Student: The target is a YokE-like PH domain-containing protein from Paenibacillus, possibly just one domain of it: MIIATQPYYKVERIVAADSIETIIHQRSLCLYSDRIETAYREFQLAEIFDISFRDLGQGQGVLYLHTKQGVYAYPVETAAEPFITEVKRLLP

The starting binder is this nanobody: QLQLVESGGGLVQAGGSLRLSCTASGSALAMGWFRQGPGKEREFVAYIIVADGSTYYADSVKGRFTISRDNAKNTLYLQMNSLKSEDTAVYYCAAISLGGDEFDVWGKGTRVTVSS

Where does it sit?

Tutor: All structures and changes in binding here are predicted, not measured. Numbering runs sequentially along each chain, without an antibody scheme. The site consists of target strands and the K68–G70 loop. Binder Y47, I49, I96 and F103 surround target V71, while binder Y47 and Y56 hydrogen-bond to target H66. Binder F44 covers the loop and target F49. Binder D101 and E102 form salt bridges with target K10 and R41, respectively.

Student: What does Y47→L/Y56→R do to the binder?

Tutor: It ranks far worse. Both tyrosines hydrogen-bond to target H66, and without them no reliable pose emerges. This variant cannot separate the two effects.

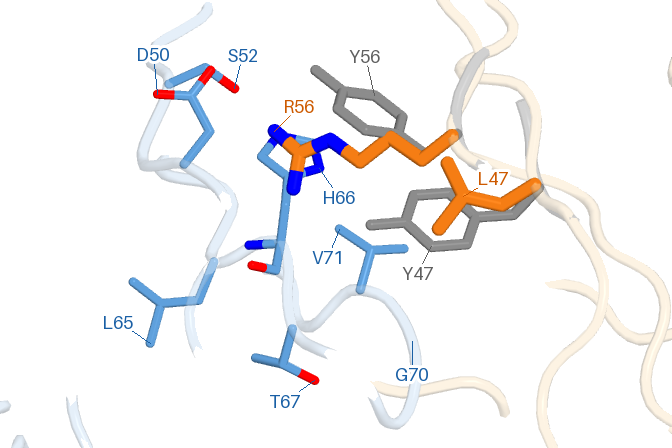
Y47→L/Y56→R is overlaid on the earlier pose, with old side chains gray, new ones orange, and target residues including H66, G70 and V71 blue. The close-ups each come from a single predicted structure, whose polar contacts are dashed; the text follows the consensus of the predictions, so the two can differ.

Student: And D52→Q?

Tutor: That ranks worse. Binder D52 only grazes target R54, yet the glutamine variant has no dependable placement. Losing a negative charge near arginine may matter, but the contacts explain little.

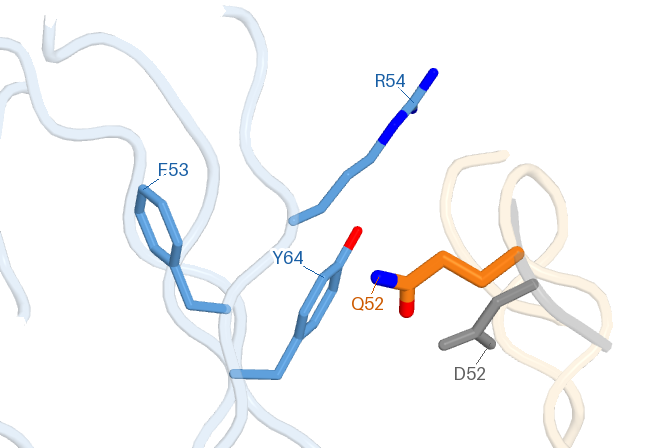
D52→Q is shown with target F53, R54 and Y64.

Student: What about Y47→H?

Tutor: Predicted binding is essentially unchanged. Like tyrosine, histidine offers a polar ring, and it keeps the hydrogen bond to target H66 and the packing against G70 and V71. The starting design remains the current lead.

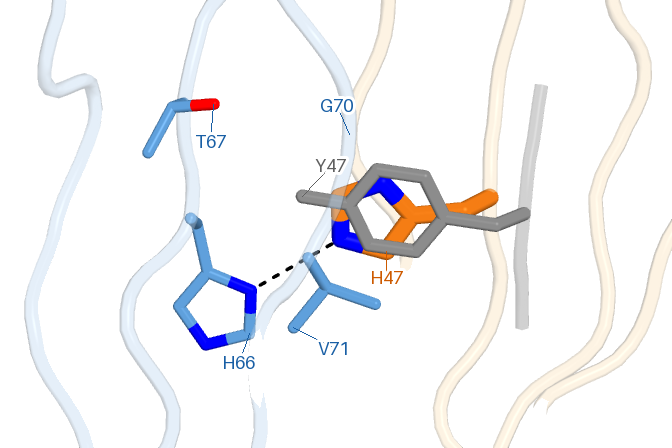
Y47→H is shown with target H66, G70 and V71.

Student: And Y47→F?

Tutor: A large predicted loss. Phenylalanine keeps the ring but lacks the hydroxyl, and the pose becomes uncertain. Since histidine is tolerated, the hydrogen bond to target H66 seems to be what a plain ring cannot replace.

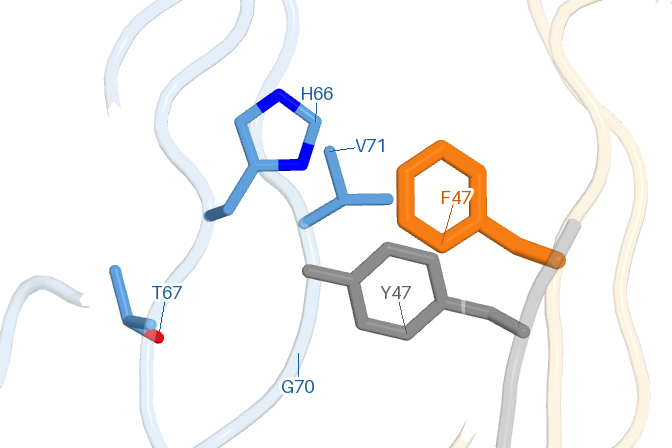
Y47→F appears beside target H66, G70 and V71.

Student: How does I49→Y fare?

Tutor: The modelled interface deteriorates sharply. Isoleucine fits against target Y64, H66 and V71, whereas the variant finds no convincing position. Tyrosine may be too bulky for that space.

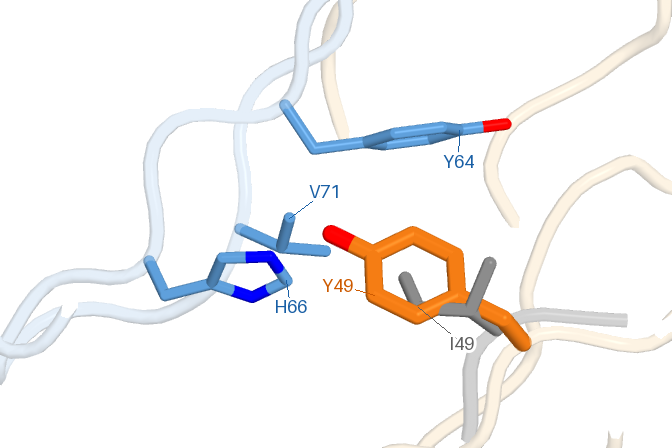
I49→Y is overlaid on the earlier pose near target Y64, H66 and V71.

Student: What happens with Y47→T/F103→I?

Tutor: It ranks far worse. Both original rings touch target V71, and the tyrosine also bonds to target H66. The smaller side chains may fall short, but no trustworthy pose shows this, and neither can be singled out.

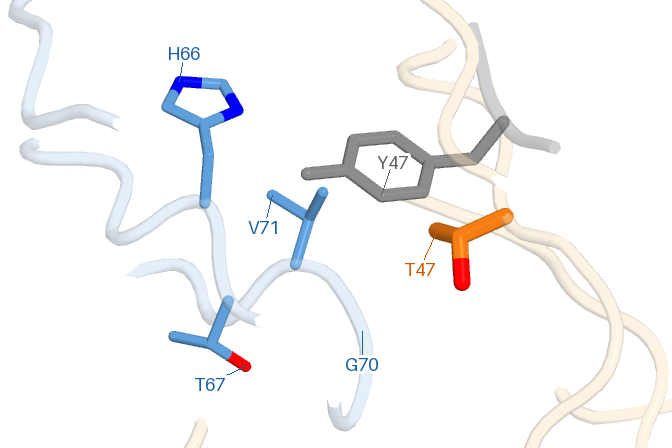
Y47→T is drawn with target H66, G70 and V71.

Student: And Y47→M/D101→I?

Tutor: The pair is predicted to impair binding severely. These nonpolar side chains cannot reproduce the tyrosine's hydrogen bond to target H66 or the aspartate's salt bridge to target K10. The complex is unresolved, as is each replacement's share of the loss.

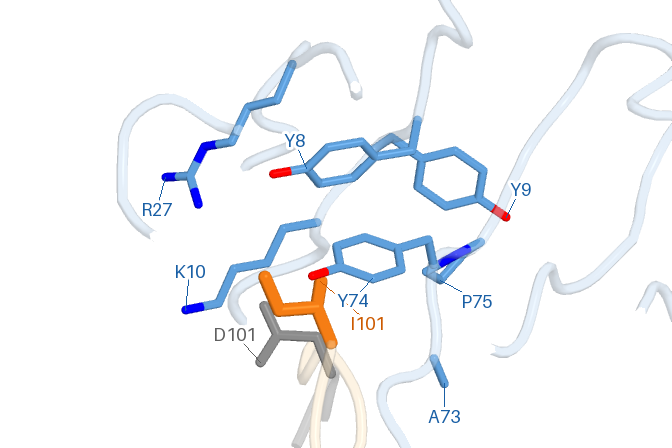
D101→I is drawn with target residues including K10, A73 and P75.

Student: What does G100→R do?

Tutor: It brings a large predicted loss. The glycine only brushes target K10 and A73, and with arginine the binder has no settled placement. Added bulk, repulsion from that lysine or lost backbone flexibility could each contribute.

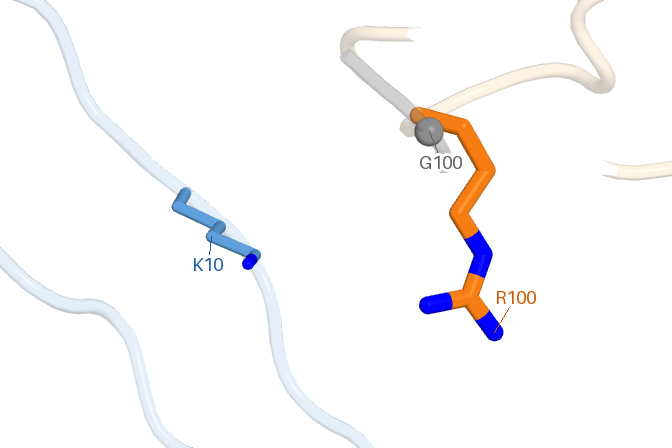
G100→R appears beside target K10.

Student: And I96→R?

Tutor: That variant ranks far worse. Isoleucine rests on target V71 and A73, and no reliable pose remains with arginine. A long, charged side chain probably suits this nonpolar patch poorly.

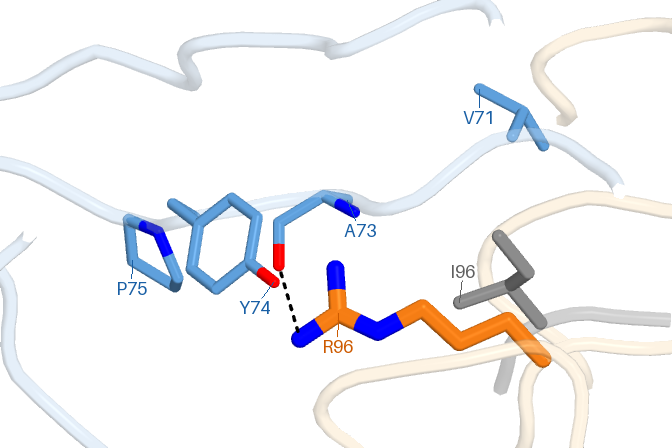
I96→R is shown with target V71, A73, Y74 and P75.

Student: How about A51→E?

Tutor: It ranks about level with the current lead and is not kept. Glutamate lies against target R54 as alanine does, and despite the opposite charges, no salt bridge appears.

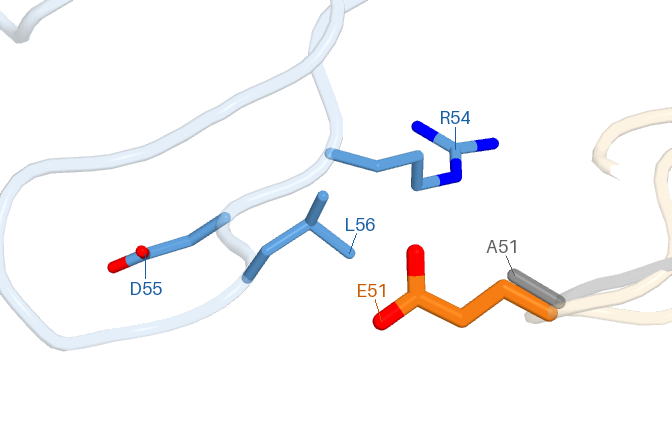
A51→E is shown with target R54, D55 and L56.

Student: And F103→K?

Tutor: The modelled interface deteriorates badly. Phenylalanine covers target V71, while the lysine variant cannot be placed with confidence. The valine likely favors a broad, nonpolar partner.

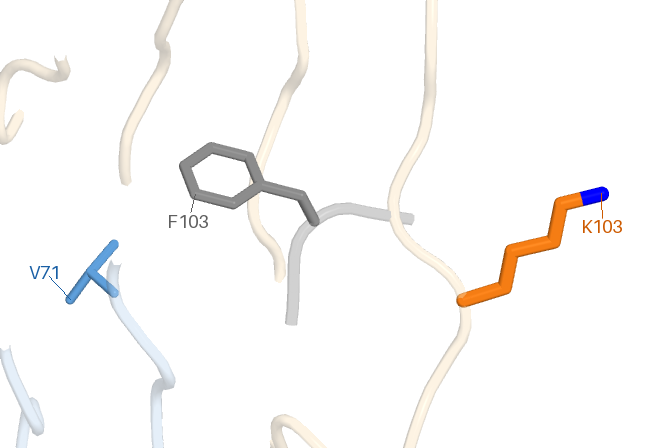
F103→K is overlaid on the earlier pose beside target V71.

Student: What comes of A30→V?

Tutor: A predicted gain, and this variant becomes the current lead. Alanine scarcely reaches target V71, but valine packs against both it and target Y64, plausibly filling a small gap. Elsewhere, binder S54 gains a hydrogen bond to target R54, and binder I49 loses contact with target V71.

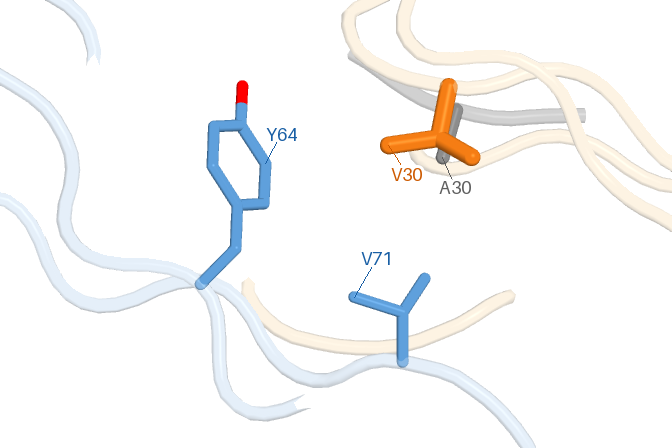
A30→V is shown with target Y64 and V71.

Student: With V30 in place, what about Y47→A/I49→D?

Tutor: It ranks far worse. Alanine removes the ring that meets target H66, G70 and V71, and aspartate puts a charge where isoleucine touches target Y64. Either or both could explain why no credible pose remains.

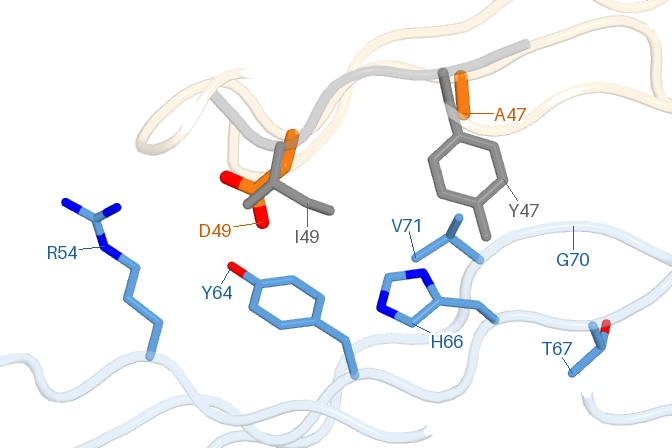
Y47→A/I49→D is drawn with target residues including Y64, H66, G70 and V71.

Student: And F103→S?

Tutor: It is predicted to impair binding greatly. Small, polar serine replaces the ring on target V71, and the placement is again uncertain. Together with lysine, it suggests a need for hydrophobic coverage here.

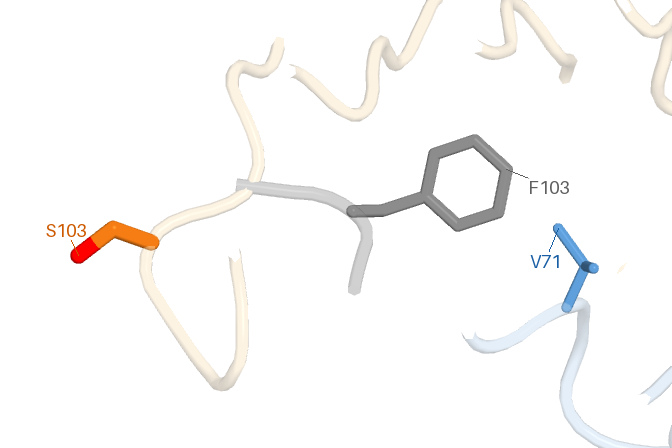
F103→S is overlaid on the earlier pose beside target V71.

Student: What does Y56→R do alone?

Tutor: It ranks worse. Arginine retains the tyrosine's packing against target H66, hydrogen-bonds to it and adds a salt bridge to target D50. Binder A51 also gains contact with target R54. However, binder F44 loses target K68, and binder S54 loses its bond to target R54. Those losses, or the cost of stripping water from charges, may outweigh the additions.

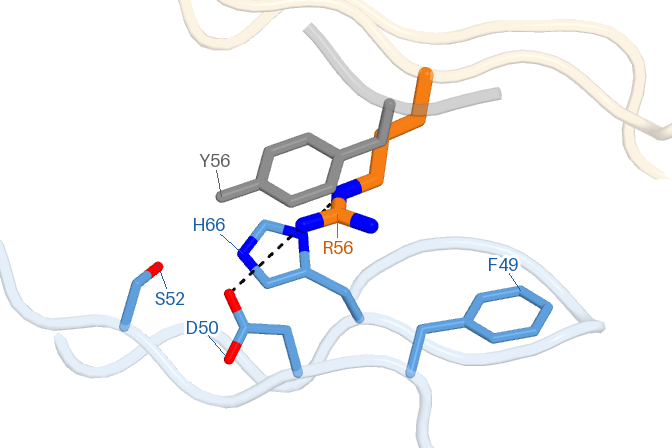
Y56→R is shown with target F49, D50, S52 and H66.

Student: And D52→S?

Tutor: A large predicted loss. In the current lead, binder D52 lies against target R54 and forms a salt bridge with it, while serine makes no lasting contact. That arginine also loses its bond to binder S54, though it gains contact with binder A51. Both serine and glutamine remove the charge, which suggests that the acid matters.

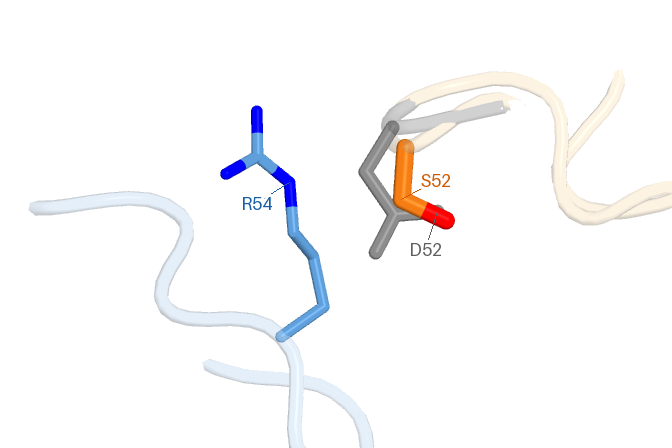
D52→S appears beside target R54.

Student: How does D101→T fare?

Tutor: The modelled interface improves, and T101 joins V30 in the current lead. Threonine gives up the salt bridge to target K10, keeps the backbone-to-backbone hydrogen bond with target A73 and adds packing there. Target R54 gains contact with binder A51 and loses its bond to binder S54. Threonine's branched side chain favors extended backbones, so it may suit pairing with this strand.

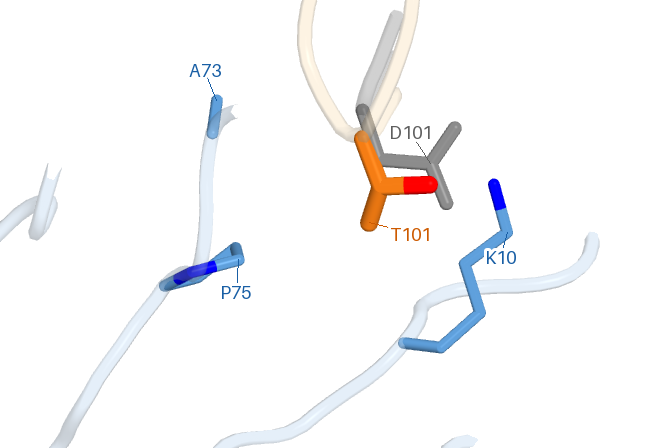
D101→T is shown with target K10, A73 and P75.

Student: And A51→I/G99→Y?

Tutor: The pair is predicted to improve binding, and both are kept. Isoleucine, like alanine, rests on target R54. Glycine only skims target K10 and V11, whereas tyrosine packs against V11 and makes a hydrogen bond to K10 involving backbone. The bond between binder S54 and target R54 returns. Broader coverage may explain the gain, but neither replacement can take sole credit.

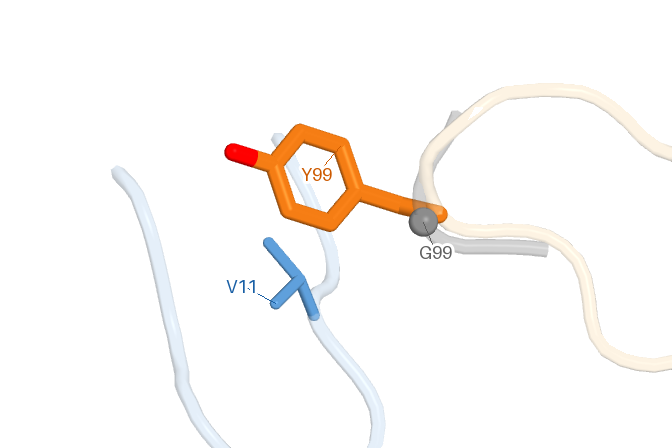
G99→Y appears beside target V11.

Student: Which design is best overall?

Tutor: The one carrying A30→V/A51→I/G99→Y/D101→T, which ranks far better than the start and has a confidently predicted interface: QLQLVESGGGLVQAGGSLRLSCTASGSALVMGWFRQGPGKEREFVAYIIVIDGSTYYADSVKGRFTISRDNAKNTLYLQMNSLKSEDTAVYYCAAISLYGTEFDVWGKGTRVTVSS

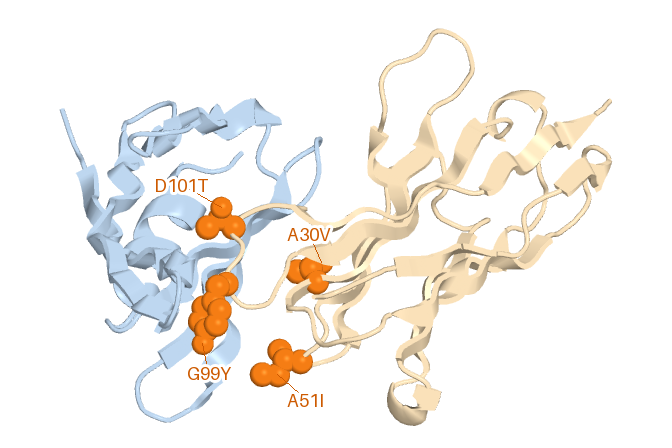
The final complex shows the target in pale blue and the binder in pale orange, with side chains that differ from the start as orange spheres.

Student: So what does this target want from a binder?

Tutor: The predictions favor hydrophobic cover over target Y64, V71 and A73, supplied by binder V30, I49, I96 and F103. Beside this, binder position 47 favors a ring that can hydrogen-bond to target H66, either tyrosine or histidine, and position 56 prefers tyrosine to arginine. Target R54 is best met by an acid at binder 52, with position 51 more tolerant.

At binder 101, the predictions favor threonine against target A73 over the original salt bridge. Binder Y99 extends coverage to target V11, though its benefit is seen only together with I51. Binder F44 on the loop and E102 against target R41 persist, but no variant tests them.

The predictions argue against charged or small polar residues in the hydrophobic patch, a bulky ring at binder 49, arginine in place of binder G100, and giving up either the hydrogen bond at 47 or the negative charge at 52.